User: The target is a PhiE125 gp8 family phage protein from Alphaproteobacteria: MAAILLTPPESEPLSLSDAKAYLRVETDDDDAVIASLIAAARSHIEAMSGCAMLTQTWRLVRDCWPADGRMKLKLAPLRAVMAARVYDETDVAHAVDPENFVLDAACGIIAMRAVSLPQPGRATARIEMDVTVGFGAAGSDVPPALMQALRMLLAHWYDNRGLITIGSSVAVMPPSVNALIASHRVLSL

The starting nanobody is: QVQLQESGGGLVQPGGSLRLSCAASGFTSDDAIDSWVRQAPGEGREWVSDIYWDGGLTYYADSVKGRFTIARDNVKNTLYLLMDSLKSDDTAVYYCARRELPGIRGTSRLYWGQGTQVTVSS

In silico complex, binder last:
Amino acid sequence: MAAILLTPPESEPLSLSDAKAYLRVETDDDDAVIASLIAAARSHIEAMSGCAMLTQTWRLVRDCWPADGRMKLKLAPLRAVMAARVYDETDVAHAVDPENFVLDAACGIIAMRAVSLPQPGRATARIEMDVTVGFGAAGSDVPPALMQALRMLLAHWYDNRGLITIGSSVAVMPPSVNALIASHRVLSL
Amino acid sequence: QVQLQESGGGLVQPGGSLRLSCAASGFTSDDAIDSWVRQAPGEGREWVSDIYWDGGLTYYADSVKGRFTIARDNVKNTLYLLMDSLKSDDTAVYYCARRELPGIRGTSRLYWGQGTQVTVSS
């Protein structure tokens, strides 16, 4: 199953001004560095947790419906199936009502209702499903533990920004960041 | 009470153009995916185009790409489909549809208009 980002978040969950306040930075000299580190820290926390921090929409692409009617996603939290379509053997895209899908957001699963769905044809990328994930539009919607993990990782990298080549401790994520992420990590069963 | 109402359909010759409109009312948010879907007699519903709330990202079925344009006016709460270079295969009832982005704990339905007939014939 391939995934294509359709609509990225409009902003980062932590603003430059809030980041500077946390770092106790009062000048603008490092604004570009801090902005880059916010994006890097956010990306790292998302990779470690399996959570999209802010609302975004992805197109999931499959060749067939799953045999057990269940699709496990590596992106959380699941909000909605926004659109779905199936291409037949003549490349006509048949609309599938998103209400045919039930979300188990706690398990990261999209389940198909027991209904007759259009069967895919012979073309590649035969099934498209647009899904929205994320906690909300702003950092205030993100769980506080994940926001704190982001701030702590940002501070760690900022404080060590000139020491990248000195020892392994500069590149190591603080253990406290892992602890904050663990409560929100998406688990496979 | 939410409503979607299509207009602008009609009879047109091959190669002609039409503009469809879909007036939306009663919705609580502009954060939605809006779609055009068409249905010819005896056929299933064919997806035509989508437009996303966050900057007007647009997507088209291969059968209409390059000929049709979807647009949305959030001030007028109106969805448009501009259809150029119409072919007989474009003959169908055209429906607009809207699905709002639900809140974290909310759910959302797919809402449909009543449809407008487009007929392409010589």

Where do they meet?

Advisor: Mainly along the target's strands. Binder CDR2 lies against target L6, T7, T57 and D130, the framework meets target R85 and V92 to A95, and CDR3 reaches target R79 to M82, P98, E99 and F135. Numbering is sequential along each chain, with no antibody scheme. All structures and binding outcomes here are computational estimates, and none has been measured.

User: With the start as our working design, what does E100->I do?

Advisor: Binder E100 only grazes target M82. Predicted affinity falls sharply, and no reliable pose emerges. So faint a contact does not explain the loss.

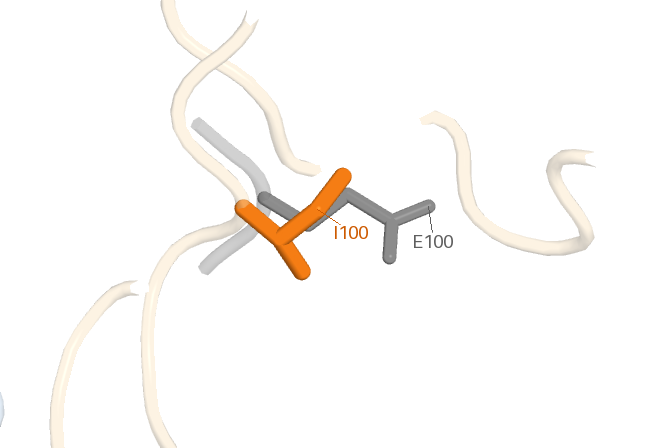
E100->I is laid onto the earlier pose, old side chain gray and new orange; target residues, blue in close-ups, are too distant to appear. In every panel, a dashed line is a polar contact in that particular model; the discussion ignores those that don't recur across predictions.

User: And D54->T?

Advisor: Binder D54 rests against target T7. The variant underperforms badly in silico and cannot be placed confidently. Threonine's branching near the backbone may suit this CDR2 turn poorly.

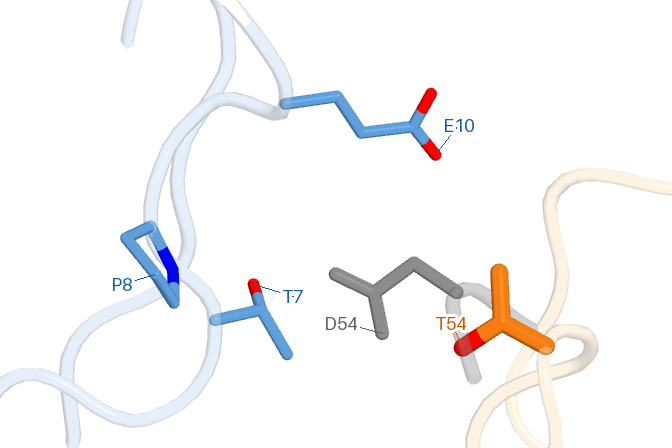
D54->T is overlaid on the earlier pose beside target T7, P8 and E10.

User: What about E100->F?

Advisor: This replaces the same glutamate at the fringe of target M82. The predicted loss is large, with no dependable pose. Since both hydrophobic replacements fare poorly, glutamate may help shape CDR3.

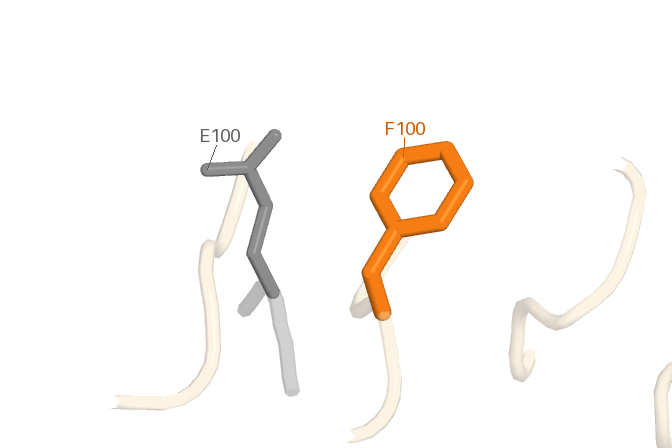
E100->F is shown with no target residue near enough to draw.

User: How does W53->Q fare?

Advisor: Binder W53 lightly brushes target T57, M82 and T132. Computed binding goes down steeply, leaving the placement uncertain. The bulky ring may support neighboring binder loops.

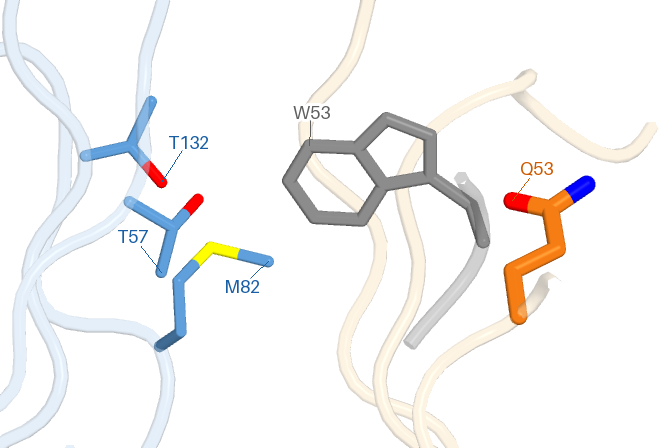
W53->Q appears with target T57, M82 and T132.

User: What happens with I104->G?

Advisor: Binder I104 sits against target R79 and F135. The mutation is predicted to impair binding severely, and no clear pose results. Glycine probably removes useful nonpolar surface and loosens the loop.

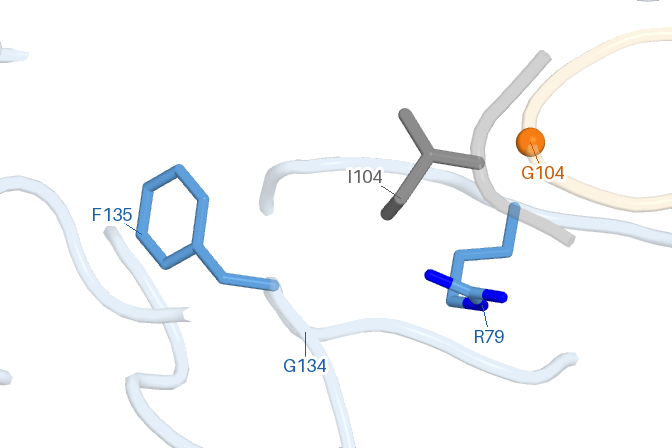
I104->G is shown near target R79, G134 and F135.

User: And Y52->I + L101->H together?

Advisor: Binder Y52 nestles among target L6, T7, T57 and D130, hydrogen bonding to D130, while binder L101 touches target T132. The pair brings a large predicted loss and no trustworthy pose. Losing the tyrosine's contacts is a plausible cause, but the histidine could also contribute.

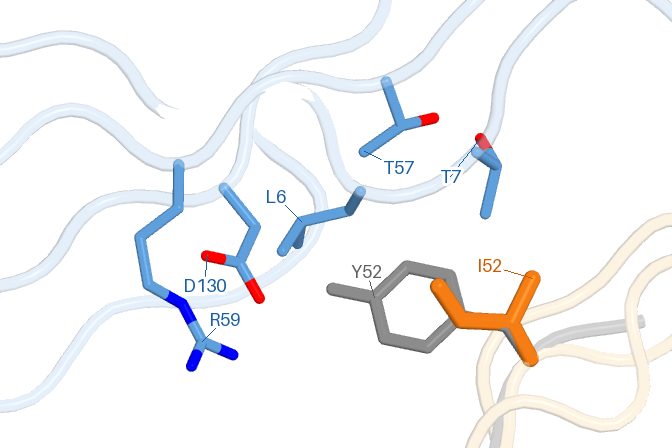
Y52->I is overlaid on the earlier pose with target L6, T7, T57, R59 and D130.

User: What does Y52->N do alone?

Advisor: It removes the same ring and its bond to target D130. Predicted affinity falls far, with no settled placement. Asparagine can hydrogen bond but is probably too short to replace tyrosine here.

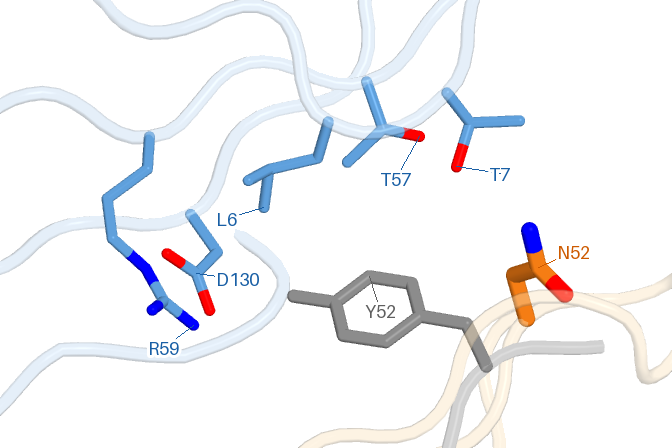
Y52->N appears among target L6, T7, T57, R59 and D130.

User: How about R109->S?

Advisor: Binder R109 makes only glancing contact with target E99. Computed binding goes down markedly, and the pose is unresolved. Attraction to that glutamate may matter even without a steady salt bridge.

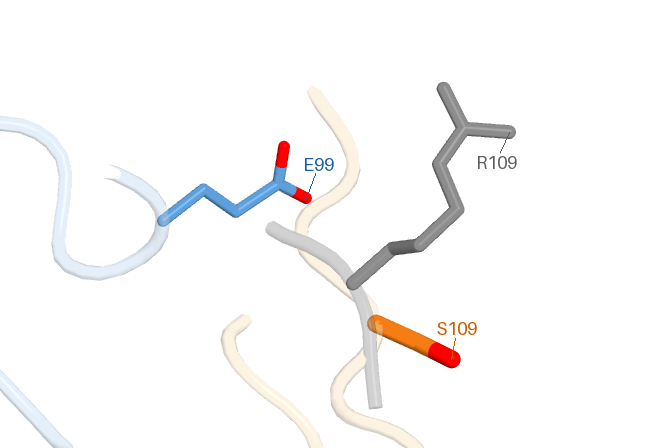
R109->S is laid onto the earlier pose near target E99.

User: And L101->T + R109->F?

Advisor: Binder L101 leans on target T132, and binder R109 skims target E99. This trial underperforms heavily in silico, yielding no convincing pose. Reduced packing, lost charge or both could be responsible.

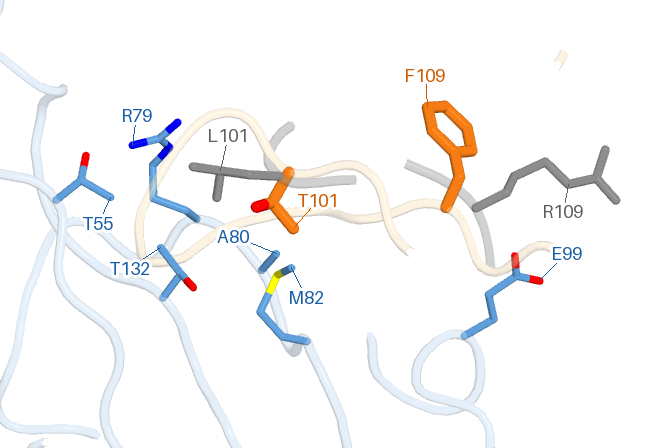
L101->T + R109->F is overlaid on the earlier pose with target T55, R79, A80, M82, E99 and T132.

User: What does I104->P do?

Advisor: It replaces the isoleucine lying against target R79 and F135. The predicted loss is large, and the binder has no reliable placement. Proline is nonpolar too, but may distort the loop.

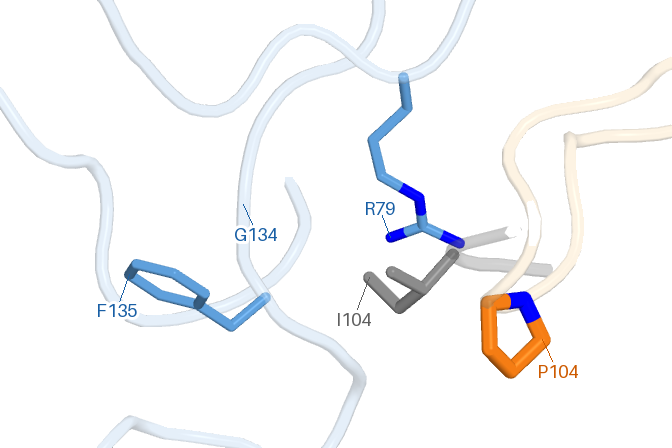
I104->P is laid onto the earlier pose beside target R79, G134 and F135.

User: What about L110->T?

Advisor: Binder L110 hydrogen bonds through its backbone to target E99. Predicted affinity rises, and this becomes the working design. T110 keeps that bond, though binder D54 and I104 lose their packing on target T7 and F135, respectively. The contacts do not explain the gain; a beta-branched side chain may favor the local backbone shape.

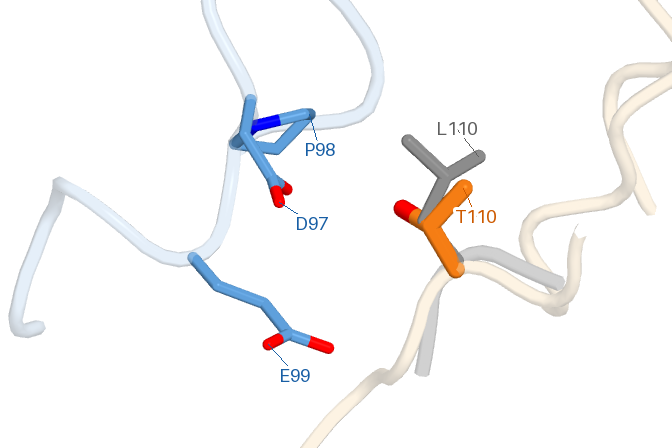
L110->T appears with target D97, P98 and E99.

User: And R105->G on that design?

Advisor: Binder R105 has no lasting contact with the target. The mutation is predicted to improve binding and is carried forward. G105 has none either, but packing seen at the start firms up: binder Y52 against target D130, and binder I104 against target R79. Glycine may let CDR3 settle more comfortably.

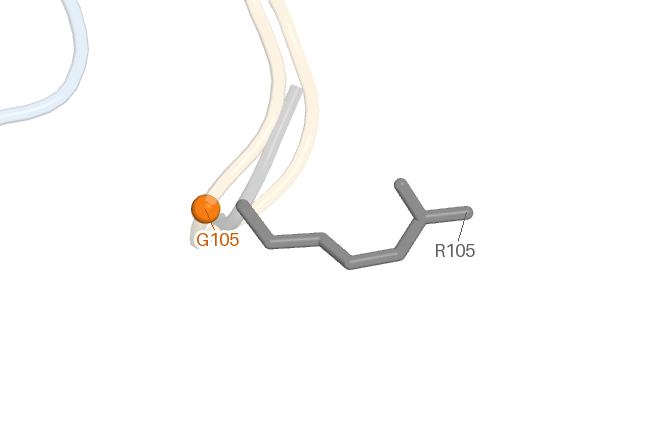
R105->G is shown with no target residue within drawing range.

User: How does R99->M + L101->Y fare?

Advisor: Binder R99 hydrogen bonds to the backbone of target V81 and touches target M82 and P98. Binder L101 now meets target R79, M82 and T132. Computed binding goes down sharply, with no credible pose. Methionine cannot supply arginine's bond and tyrosine may crowd the site, but their effects cannot be separated.

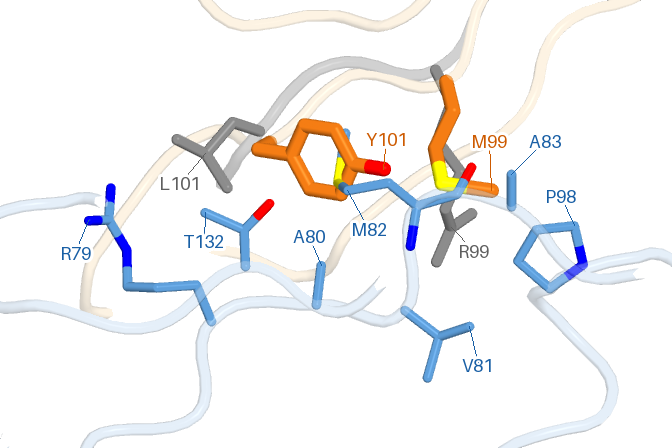
R99->M + L101->Y is overlaid on the earlier pose with target R79 to A83, P98 and T132.

User: What about D54->L + T110->I?

Advisor: In the working design, binder D54 touches target T7, and the backbone of binder T110 bonds to target E99. The pair outperforms that design in silico, so both mutations stay. L54 lies against target T7 and E10, and binder G55 gains a backbone hydrogen bond to E10. I110 retains the backbone bond and adds packing against target P98 and E99. Added nonpolar contact probably helps, though neither mutation can be credited alone.

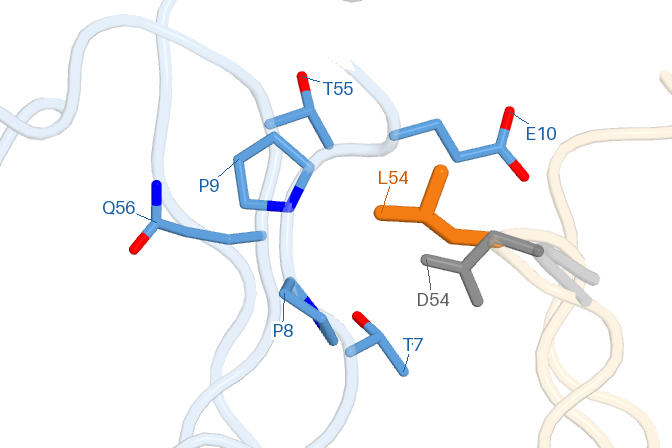
D54->L appears with target T7 to E10, T55 and Q56.

User: And Y52->R?

Advisor: Binder Y52 still contacts target L6, T7 and T57 and bonds to target D130. Predicted affinity falls steeply, and no firm pose emerges. A charge complementary to D130 apparently cannot replace the ring's fit.

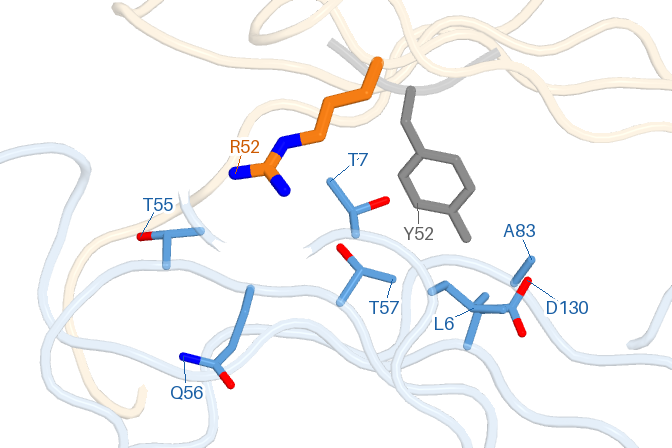
Y52->R is shown among target residues including L6, T7, T57 and D130.

User: What does S108->N do?

Advisor: Binder S108 scarcely reaches target E99. The result is a large predicted loss. N108 hydrogen bonds to the backbone of target P98, but binder I104 leaves target F135. Accommodating asparagine may pull CDR3 out of position.

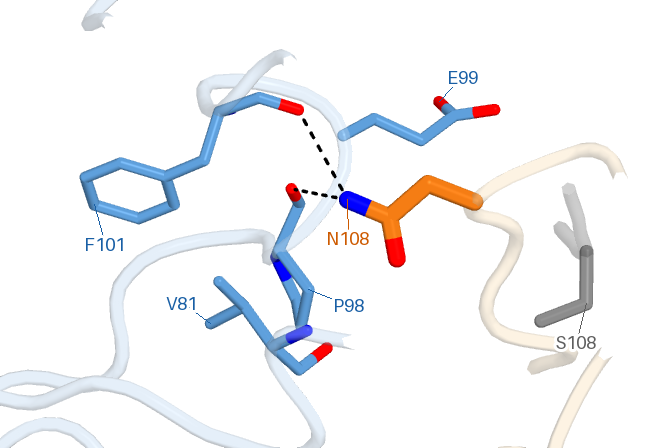
S108->N appears with target V81, P98, E99 and F101.

User: How about Y52->L + I104->V?

Advisor: Binder Y52 occupies its patch beside target D130, and binder I104 spans target R79 and F135. The variant underperforms greatly in silico. The pose shifts, putting L52 against target T57 and M82, and V104 against target P77 and F135. Binder D31 gains a hydrogen bond to target T55 and a salt bridge to target R79. However, binder R45, E46 and W47 lose contacts with target A95, V92 and R85, respectively, which may outweigh the additions. Neither mutation is isolated.

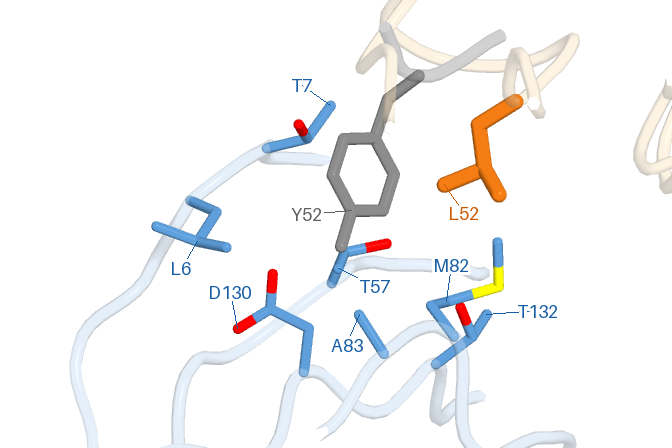
Y52->L is shown with target L6, T7, T57, M82, A83, D130 and T132.

User: And I33->R + Y59->F?

Advisor: Binder I33 touches target M82, while binder Y59 rests on target L6 and hydrogen bonds to its backbone. Together the mutations are predicted to impair binding substantially. R33 keeps the M82 contact and bonds to its backbone, while F59 moves to target A83. Binder Y52, G55 and L57 lose contacts with target L6, E10 and T7, respectively. The missing hydroxyl may release that edge, or the arginine may displace it.

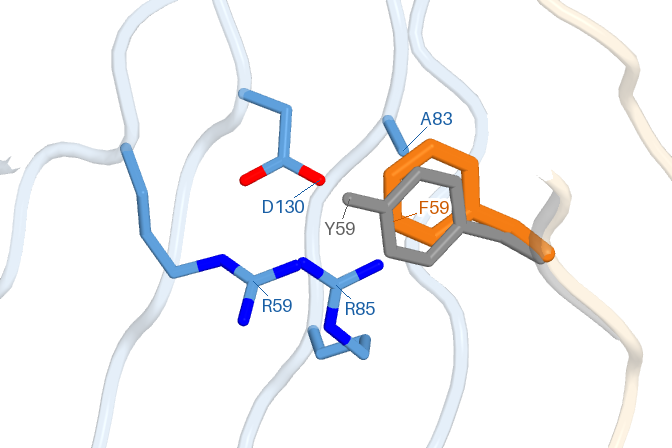
Y59->F, with the old binder laid onto the new pose, appears beside target R59, A83, R85 and D130.

User: Which design ranks highest overall?

Advisor: The one carrying D54->L + R105->G + L110->I, with a confidently modelled interface and a large predicted gain over the start: QVQLQESGGGLVQPGGSLRLSCAASGFTSDDAIDSWVRQAPGEGREWVSDIYWLGGLTYYADSVKGRFTIARDNVKNTLYLLMDSLKSDDTAVYYCARRELPGIGGTSRIYWGQGTQVTVSS

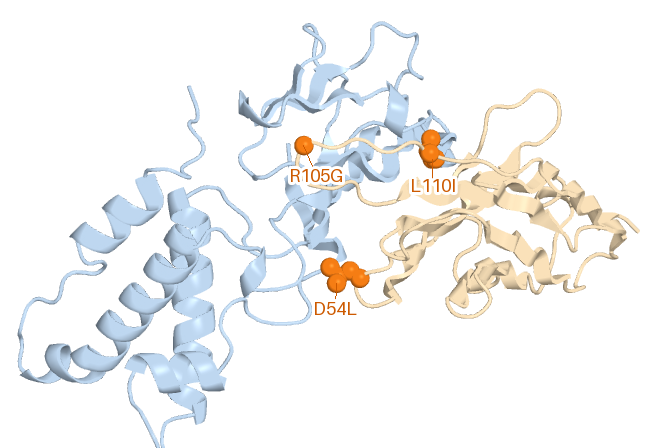
The final complex shows the target in pale blue, the binder in pale orange and side chains that differ from the start as orange spheres.

User: What does this target want from a binder?

Advisor: The predictions favor tyrosine at binder position 52, combining ring packing with a hydrogen bond to target D130, alongside a bulky W53. In CDR3 they favor nonpolar I104 against target R79 and F135, glycine at 105, and a beta-branched residue at 110 near target P98 and E99. Nonpolar L54, I33 and L101 and hydrogen-bonding Y59 and R99 also carry the binder's modelled interface, although their evidence comes from paired mutations. Binder R45 and W47 supply backbone bonds and D50 a salt bridge to target R85, but these positions are untested.

The predictions disfavor replacing binder Y52, putting glycine or proline at 104, or introducing threonine at 54 or asparagine at 108. They also favor keeping binder E100 and R109 charged, even though both hardly touch the target.